Q: What chemical problem does this site pose for a binder?

A: It mixes oily side chains with negative charge. The target, a DUF3006 domain-containing protein from Bacillota, offers a partly hydrophobic helix and tail beside strands bearing acidic residues. A binder has to cover the nonpolar surface while leaving the carboxylates either in water or paired. Nothing here is measured: structures and outcomes alike are computed predictions.

Q: The target sequence is: MHTGIIDRFENRFAIIEYKDGSTKVMKKTRLPSDAQIGDQLFFHDDHSITIDTMGTAQLKKEIDTLADDLFEE

The starting nanobody is: QVQLVESGGGLVQAGGSLRLSCAASGRTSSIVIAGWFRQAPGKEREFVAVVYLGDGTTDYAHSVKGRFTISRDNAKNTVYLQMNSLKPEDTAVYYCAVLARYSLGRIPLYWGQGTQVTVSS

This is the structural model for those sequences.
Amino acid sequence: MHTGIIDRFENRFAIIEYKDGSTKVMKKTRLPSDAQIGDQLFFHDDHSITIDTMGTAQLKKEIDTLADDLFEE
Amino acid sequence: QVQLVESGGGLVQAGGSLRLSCAASGRTSSIVIAGWFRQAPGKEREFVAVVYLGDGTTDYAHSVKGRFTISRDNAKNTVYLQMNSLKPEDTAVYYCAVLARYSLGRIPLYWGQGTQVTVSS
Repeated sequence: MHTGIIDRFENRFAIIEYKDGSTKVMKKTRLPSDAQIGDQLFFHDDHSITIDTMGTAQLKKEIDTLADDLFEE
Repeated sequence: QVQLVESGGGLVQAGGSLRLSCAASGRTSSIVIAGWFRQAPGKEREFVAVVYLGDGTTDYAHSVKGRFTISRDNAKNTVYLQMNSLKPEDTAVYYCAVLARYSLGRIPLYWGQGTQVTVSS
């Protein structure tokens, strides 16, 4: 099992970034139907793909924390 | 990687207006928050304005509220700062900055090189 983040959608494809900085292209139909740009995904050994809901929320919180620290008077 | 280039600075009389642009290139789809900062000679860099690109929320430093407006043109990957009712104390180098989504084990912060704004009385 490994993880990646949805970088963007292009037509019927999703562009996924992995921790090593590499990107891969796959059909959107391979992803959960509710997957969104910025979601962290689990890539399971059985080739299924699920959303890492807790990991996705943590990434958003880290962004919000940095923004609060940076963009304040 | 994201590159930012500011433009639109210059010399303007007090009471005048300028519109700054911040053109983004590279992995622009990863940008989630954009903002403007300024630094006058001998002073620390200070926050001016921010836009949260997910919900469009904006915020401003108290000293510019009501006079400056931050906005974005998504089609052009460009963030703007409309500056009205300019005062000599607005004189500074203006920098744009962006936060991008998690990449390579971090949440990257990118800066432009700055554009000079000079307001004469």

How do they meet?

A: Numbering runs sequentially along each chain, without an antibody scheme. The binder's three CDR loops reach the helix and strands, while its framework residues Phe37 and Phe47 cover the region around target Phe71. Replacements are always in the binder, and each variant is built on and compared with the best design so far.

Q: Val32 rests on target Ile63, Leu99 on target Leu66 and Ala67, and Leu104 on target Gly21. What do V32Y, L99V and L104I do together?

A: The variant ranks lower. It has no reliable placement on the target, so its contacts cannot explain why.

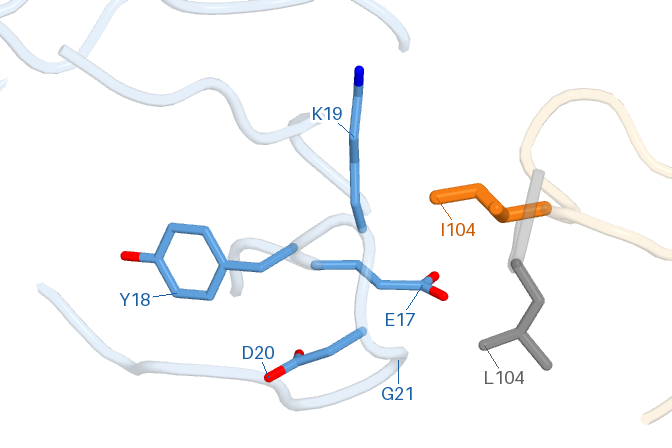
L104I is overlaid on the earlier pose near target Lys19 and Gly21, with the old side chain gray, the new one orange and target residues blue. Here and below, any dashes link polar atoms that lie close in one sampled model; the text follows the consensus of the predictions, so the two can differ.

Q: What about S29F with L104D, where the serine touches target Arg8 and the leucine target Gly21?

A: The modelled interaction gets weaker, and the pose is uncertain. An aspartate may be unwelcome near acidic strands, but its effect cannot be separated from the phenylalanine's.

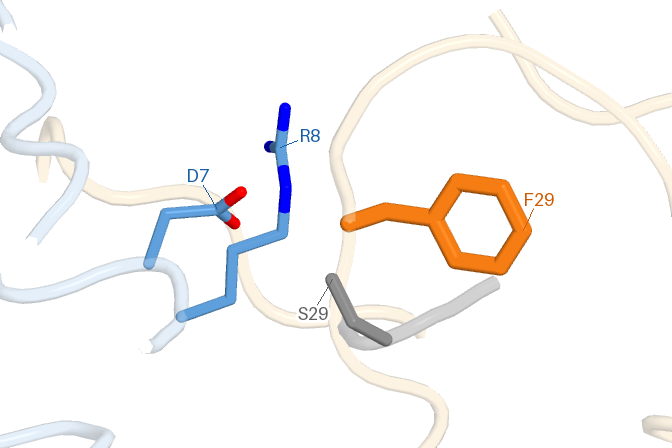
S29F is overlaid on the earlier pose beside target Asp7 and Arg8.

Q: In CDR2, Tyr52 lies against target Ala67. How does Y52W fare alone?

A: It ranks lower. The prediction settles on no dependable arrangement, leaving the fit of the larger ring unknown.

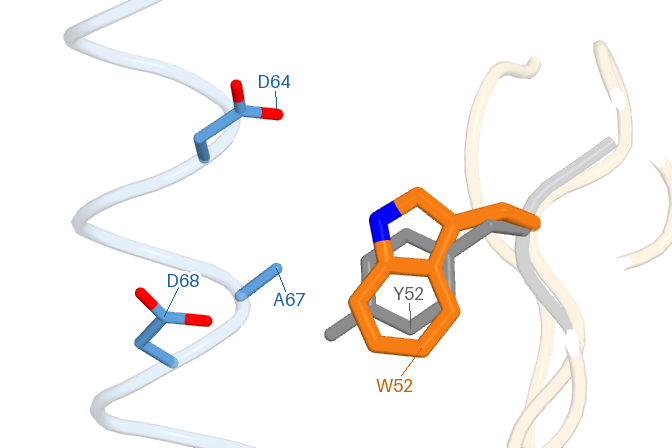
Y52W is overlaid on the earlier pose near target Asp64, Ala67 and Asp68.

Q: Take just L99V and L104I, changing the CDR3 leucines on the target's helix and Gly21. What happens?

A: This pair also ranks lower, with no trustworthy contacts. The first variant's drop therefore cannot simply be blamed on V32Y.

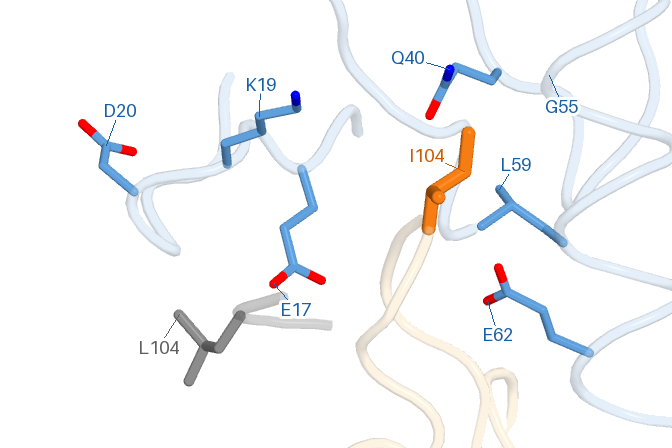
L104I is overlaid on the earlier pose with target residues including Glu17, Lys19 and Gln40.

Q: Ile33 touches target Ile63 and Phe71, Val50 shares that phenylalanine, and Leu99 covers target Leu66 and Ala67. What comes of I33V, V50I and L99E?

A: A weaker modelled interaction, without a clear pose. Burying a glutamate against nonpolar helix residues is a plausible cost, though it is not isolated here.

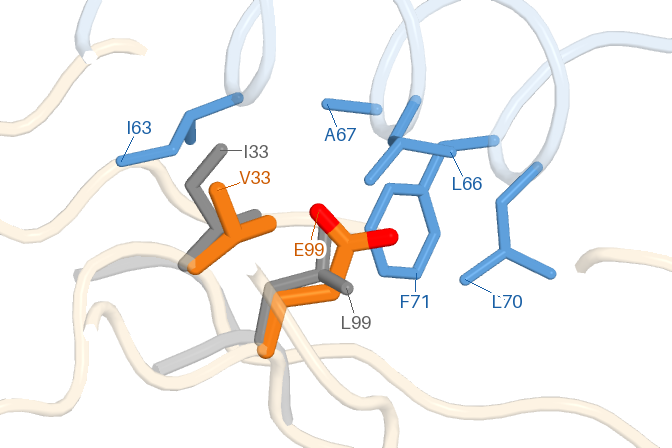
L99E and I33V are overlaid on the earlier pose near target Ile63, Leu66 and Phe71.

Q: And A34W, G35L and L99F? Ala34 has no steady partner, Gly35 grazes target Phe71, and Leu99 sits on the target's helix.

A: The variant ranks lower, and its docking is unresolved. All three positions gain bulk, so crowding within the nanobody or at the interface may be responsible.

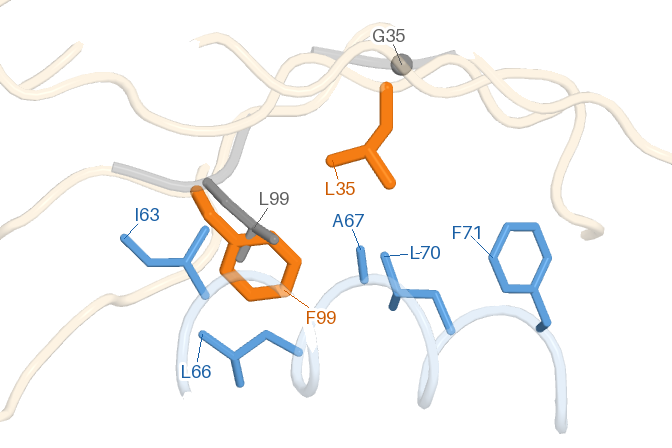
L99F and G35L appear with target residues including Leu66, Leu70 and Phe71.

Q: Pro108 in CDR3 makes no consistent target contact. What does P108E do?

A: The modelled interaction gets weaker. No reliable contacts account for this, although removing a proline can loosen a loop.

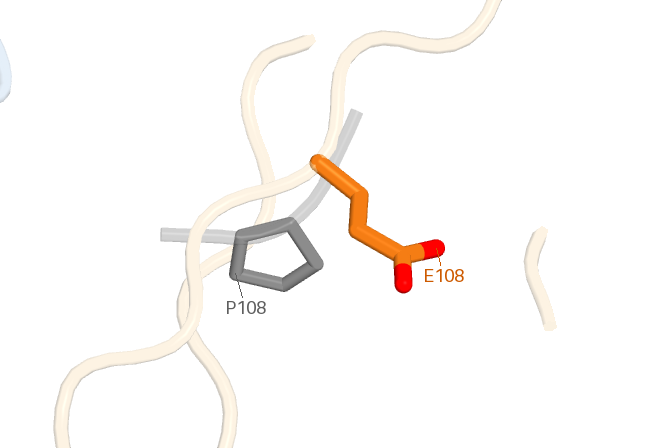
P108E is shown with no target residue close enough to draw.

Q: How about V32Y with L109A, at positions touching target Ile63 and Leu70, respectively?

A: That ranks lower, with a pose too doubtful to show why. The starting nanobody remains the best design so far.

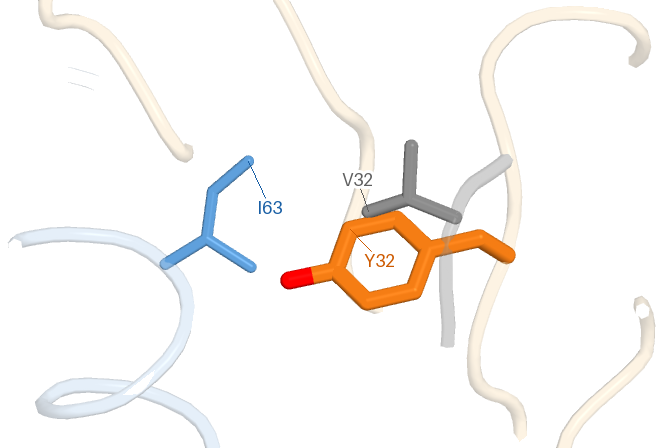
V32Y appears beside target Ile63.

Q: Ile33 meets target Ile63 and Phe71, Tyr52 target Ala67, and Leu104 target Gly21. What follows from I33V, Y52W and L104I?

A: This variant ranks higher, and all three replacements carry forward. Val33 sits against target Ala67 and Phe71, Trp52 covers target Ala67 and hydrogen-bonds to target Asp64, and Ile104 meets target Lys19.

Nearby, binder Arg101 trades its hydrogen bond to the target's Asp7 backbone for packing against target Leu59 and Ile63. Binder Tyr102 leaves that leucine, and binder Ser103 touches target Glu17 without its former hydrogen bond. Since Y52W alone ranks lower, any benefit from the indole probably depends on the accompanying replacements.

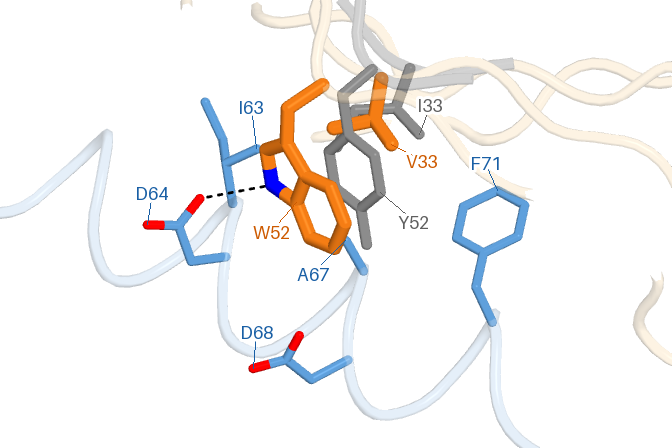
I33V and Y52W appear with target residues including Asp64, Ala67 and Phe71.

Q: On this new background, what do V32Y and G105D do? Val32 still touches target Ile63, and Gly105 has no regular partner.

A: They weaken the modelled interaction. The binder's position is uncertain, and neither replacement can be singled out.

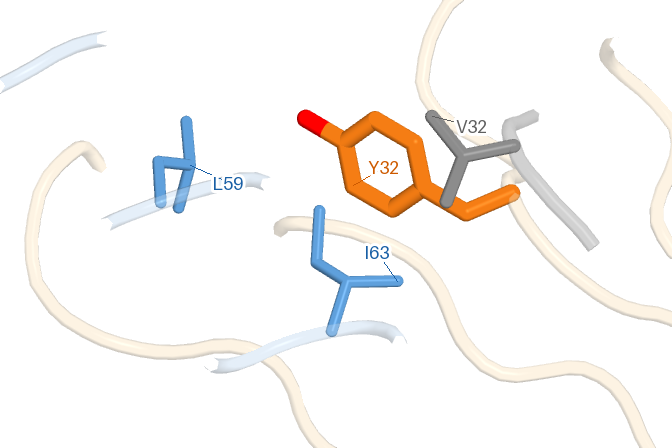
V32Y is shown near target Leu59 and Ile63.

Q: What does P108E do here, with the proline still lacking a steady contact?

A: It ranks far lower and yields no dependable pose. Loop shape or added negative charge near an acidic target could matter in this background, but both are conjecture.

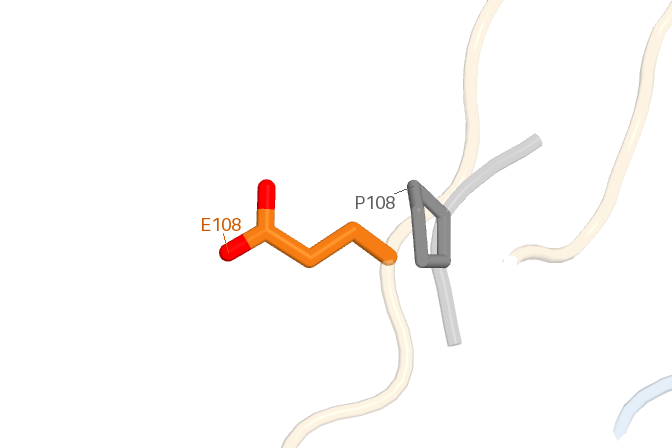
P108E appears without any target residue in drawing range.

Q: Suppose V32Y, I107V and P108E come together. Val32 touches target Ile63, Ile107 spans target Leu59, Glu62, Ile63 and Leu66, and Pro108 has no stable contact.

A: The modelled interaction gets stronger, making this the best design so far. Tyr32 keeps target Ile63, Val107 rests on target Leu66, and Glu108 finds no steady partner. Binder Arg101 leaves target Leu59 and forms salt bridges with target Asp7 and Glu17, while binder Leu99 gains target Phe71. Binder Arg27 loses target Asp7, and binder Phe37 loses target Leu70.

The shorter valine may let CDR3 settle in a way that accommodates the other two replacements, but no variant isolates I107V.

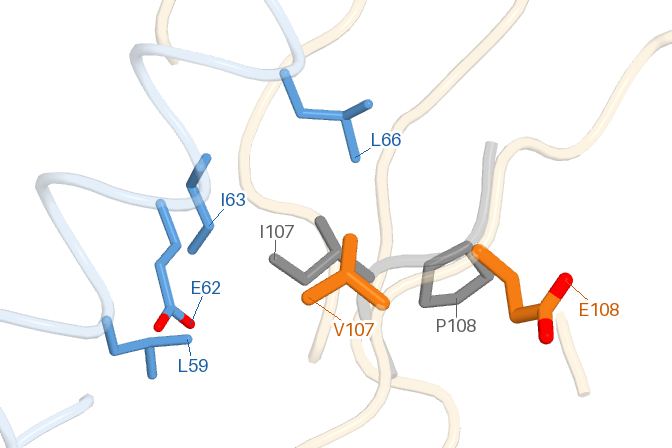
I107V and P108E appear with target Leu59, Glu62, Ile63 and Leu66.

Q: Tyr32 lies on target Ile63, Gly35 brushes target Phe71, and Arg101 touches target Ile5 while pairing with those two acids. What about Y32L, G35Y and R101W?

A: The variant ranks far lower and cannot be placed reliably. Tryptophan cannot reproduce arginine's salt bridges, a likely cost, though the other replacements may contribute.

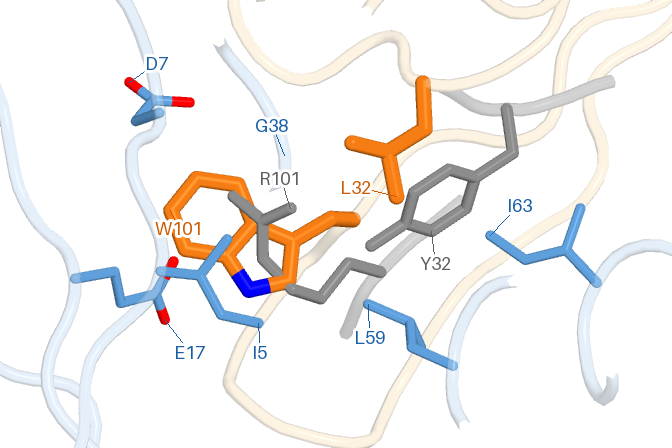
R101W and Y32L appear with target residues including Ile5, Asp7, Glu17 and Ile63.

Q: How do R27K and Y32W fare, given Arg27's salt bridge to target Glu17 and Tyr32's contact with target Ile63?

A: The modelled interaction gets much weaker, leaving no credible pose. Lysine keeps the charge and tryptophan the aromatic character, so reach or shape may matter at one or both positions.

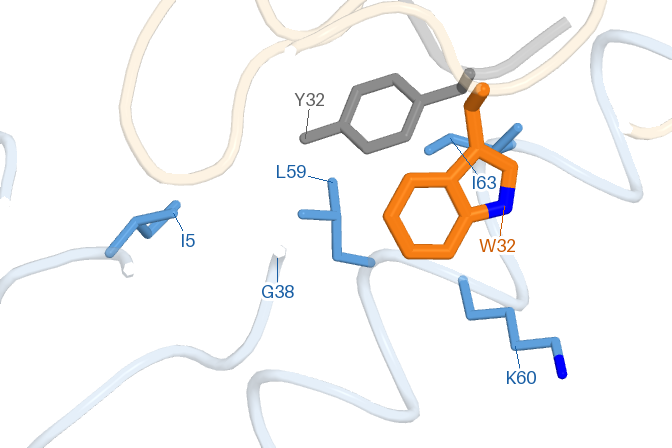
Y32W is shown with target residues including Ile5, Leu59 and Ile63.

Q: Leu109 lies against target Leu70. What does L109A do by itself?

A: It ranks higher and is kept. Ala109 only skims target Leu70, while binder Phe37 regains its contact there. Trimming the side chain may let the framework approach the helix. The earlier pairing with V32Y ranks lower, so this benefit may depend on the background.

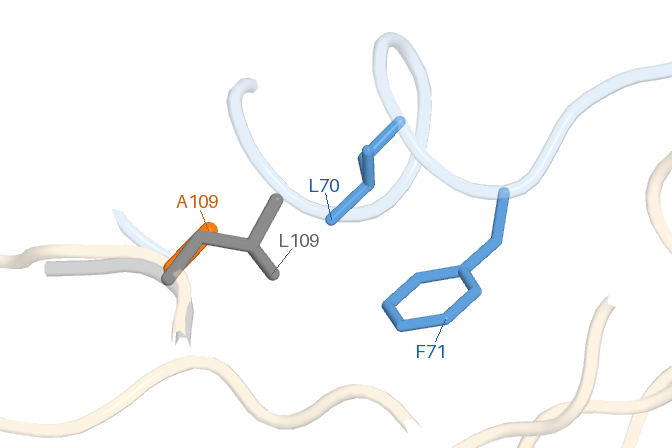
L109A appears beside target Leu70 and Phe71.

Q: Ser29 in CDR1 hydrogen-bonds to target Asp7 and touches target Arg8. What is the effect of S29R?

A: It ranks far lower. Arg29 forms a salt bridge with target Glu17, but binder Arg27 loses its own bridge to that residue, and the serine's contacts disappear. The new arginine seems to compete for an acid that is already paired.

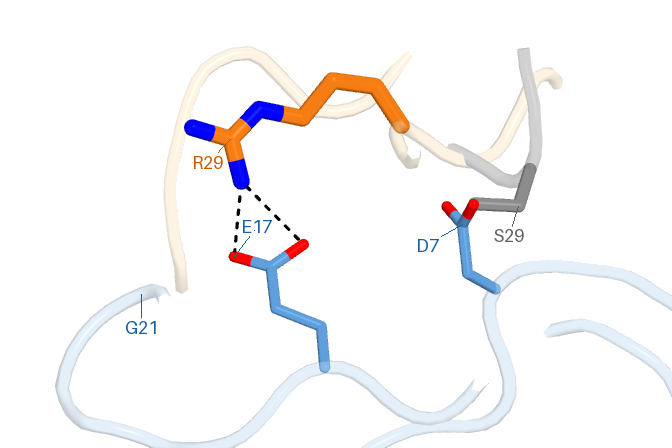
S29R is shown near target Asp7, Glu17 and Gly21, with the old binder overlaid on the new pose.

Q: Leu99 now covers target Leu66, Ala67, Leu70 and Phe71, and Gly105 just reaches target Glu62. What happens with L99V and G105D?

A: The modelled interaction gets stronger, and both carry forward. Val99 nestles against target Ile63, Leu66 and Ala67, and Asp105 forms a salt bridge with target Lys19. Binder Ile104 adds contacts with target Thr3 and Glu17 and a backbone hydrogen bond to target Gln40, while binder Ser29 loses target Arg8.

CDR3 appears to seat better against the strands. Both replacements also occur in lower-ranking variants, so neither looks favorable in every setting.

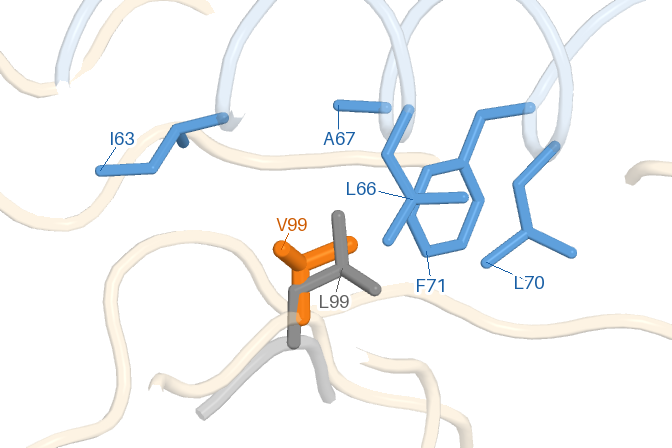
L99V appears with target residues including Ile63, Leu66 and Ala67.

Q: Glu108 makes only glancing contact with target Leu66. How does E108M fare?

A: It ranks lower and is dropped. Methionine touches that leucine just as faintly, so the contacts do not explain the difference.

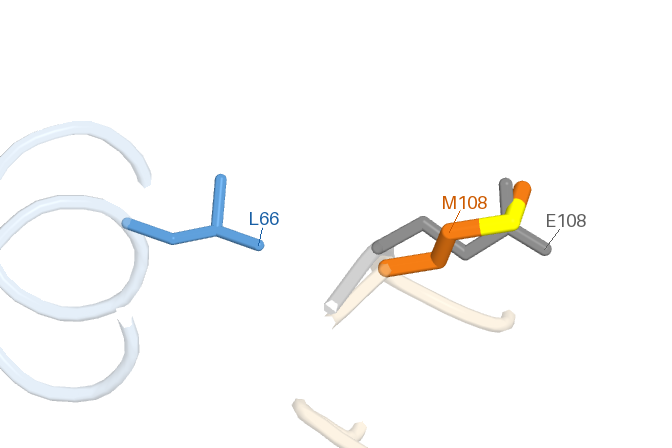
E108M is shown near target Leu66.

Q: Which design is best overall?

A: The one carrying V32Y, I33V, Y52W, L99V, L104I, G105D, I107V, P108E and L109A. It ranks far higher than the start, with a confidently predicted interface.

Its sequence is: QVQLVESGGGLVQAGGSLRLSCAASGRTSSIYVAGWFRQAPGKEREFVAVVWLGDGTTDYAHSVKGRFTISRDNAKNTVYLQMNSLKPEDTAVYYCAVVARYSIDRVEAYWGQGTQVTVSS

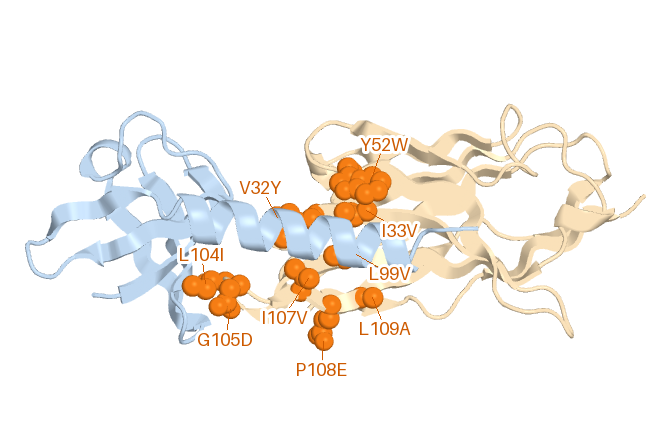
The whole final complex shows the target in pale blue and the binder in pale orange, with side chains that differ from the start as orange spheres.

Q: What does this target want from a binder?

A: Along the target's helix, the predictions favor compact nonpolar side chains: valines at binder positions 33, 99 and 107, with a small alanine at 109. Aromatic residues surround them, with Tyr32 on target Ile63 and Trp52 hydrogen-bonding to target Asp64. Binder Phe37, Phe47, Val50 and Ala97 enclose target Phe71, and binder Trp111 meets target Leu70.

At the strands, they favor precisely placed polar partners around the hydrophobic binder Ile104. Arg101 pairs with target Asp7 and Glu17, Arg27 with that same glutamate, Ser29 with that aspartate, and Asp105 with target Lys19.

They disfavor an extra arginine at binder position 29 and methionine at 108. Less certainly, because these come in combinations, they disfavor charge or bulk at 99, large residues at 35, and replacing Arg27 or Arg101. Several retained replacements rank lower alone or in other company, so the predictions favor them as a set.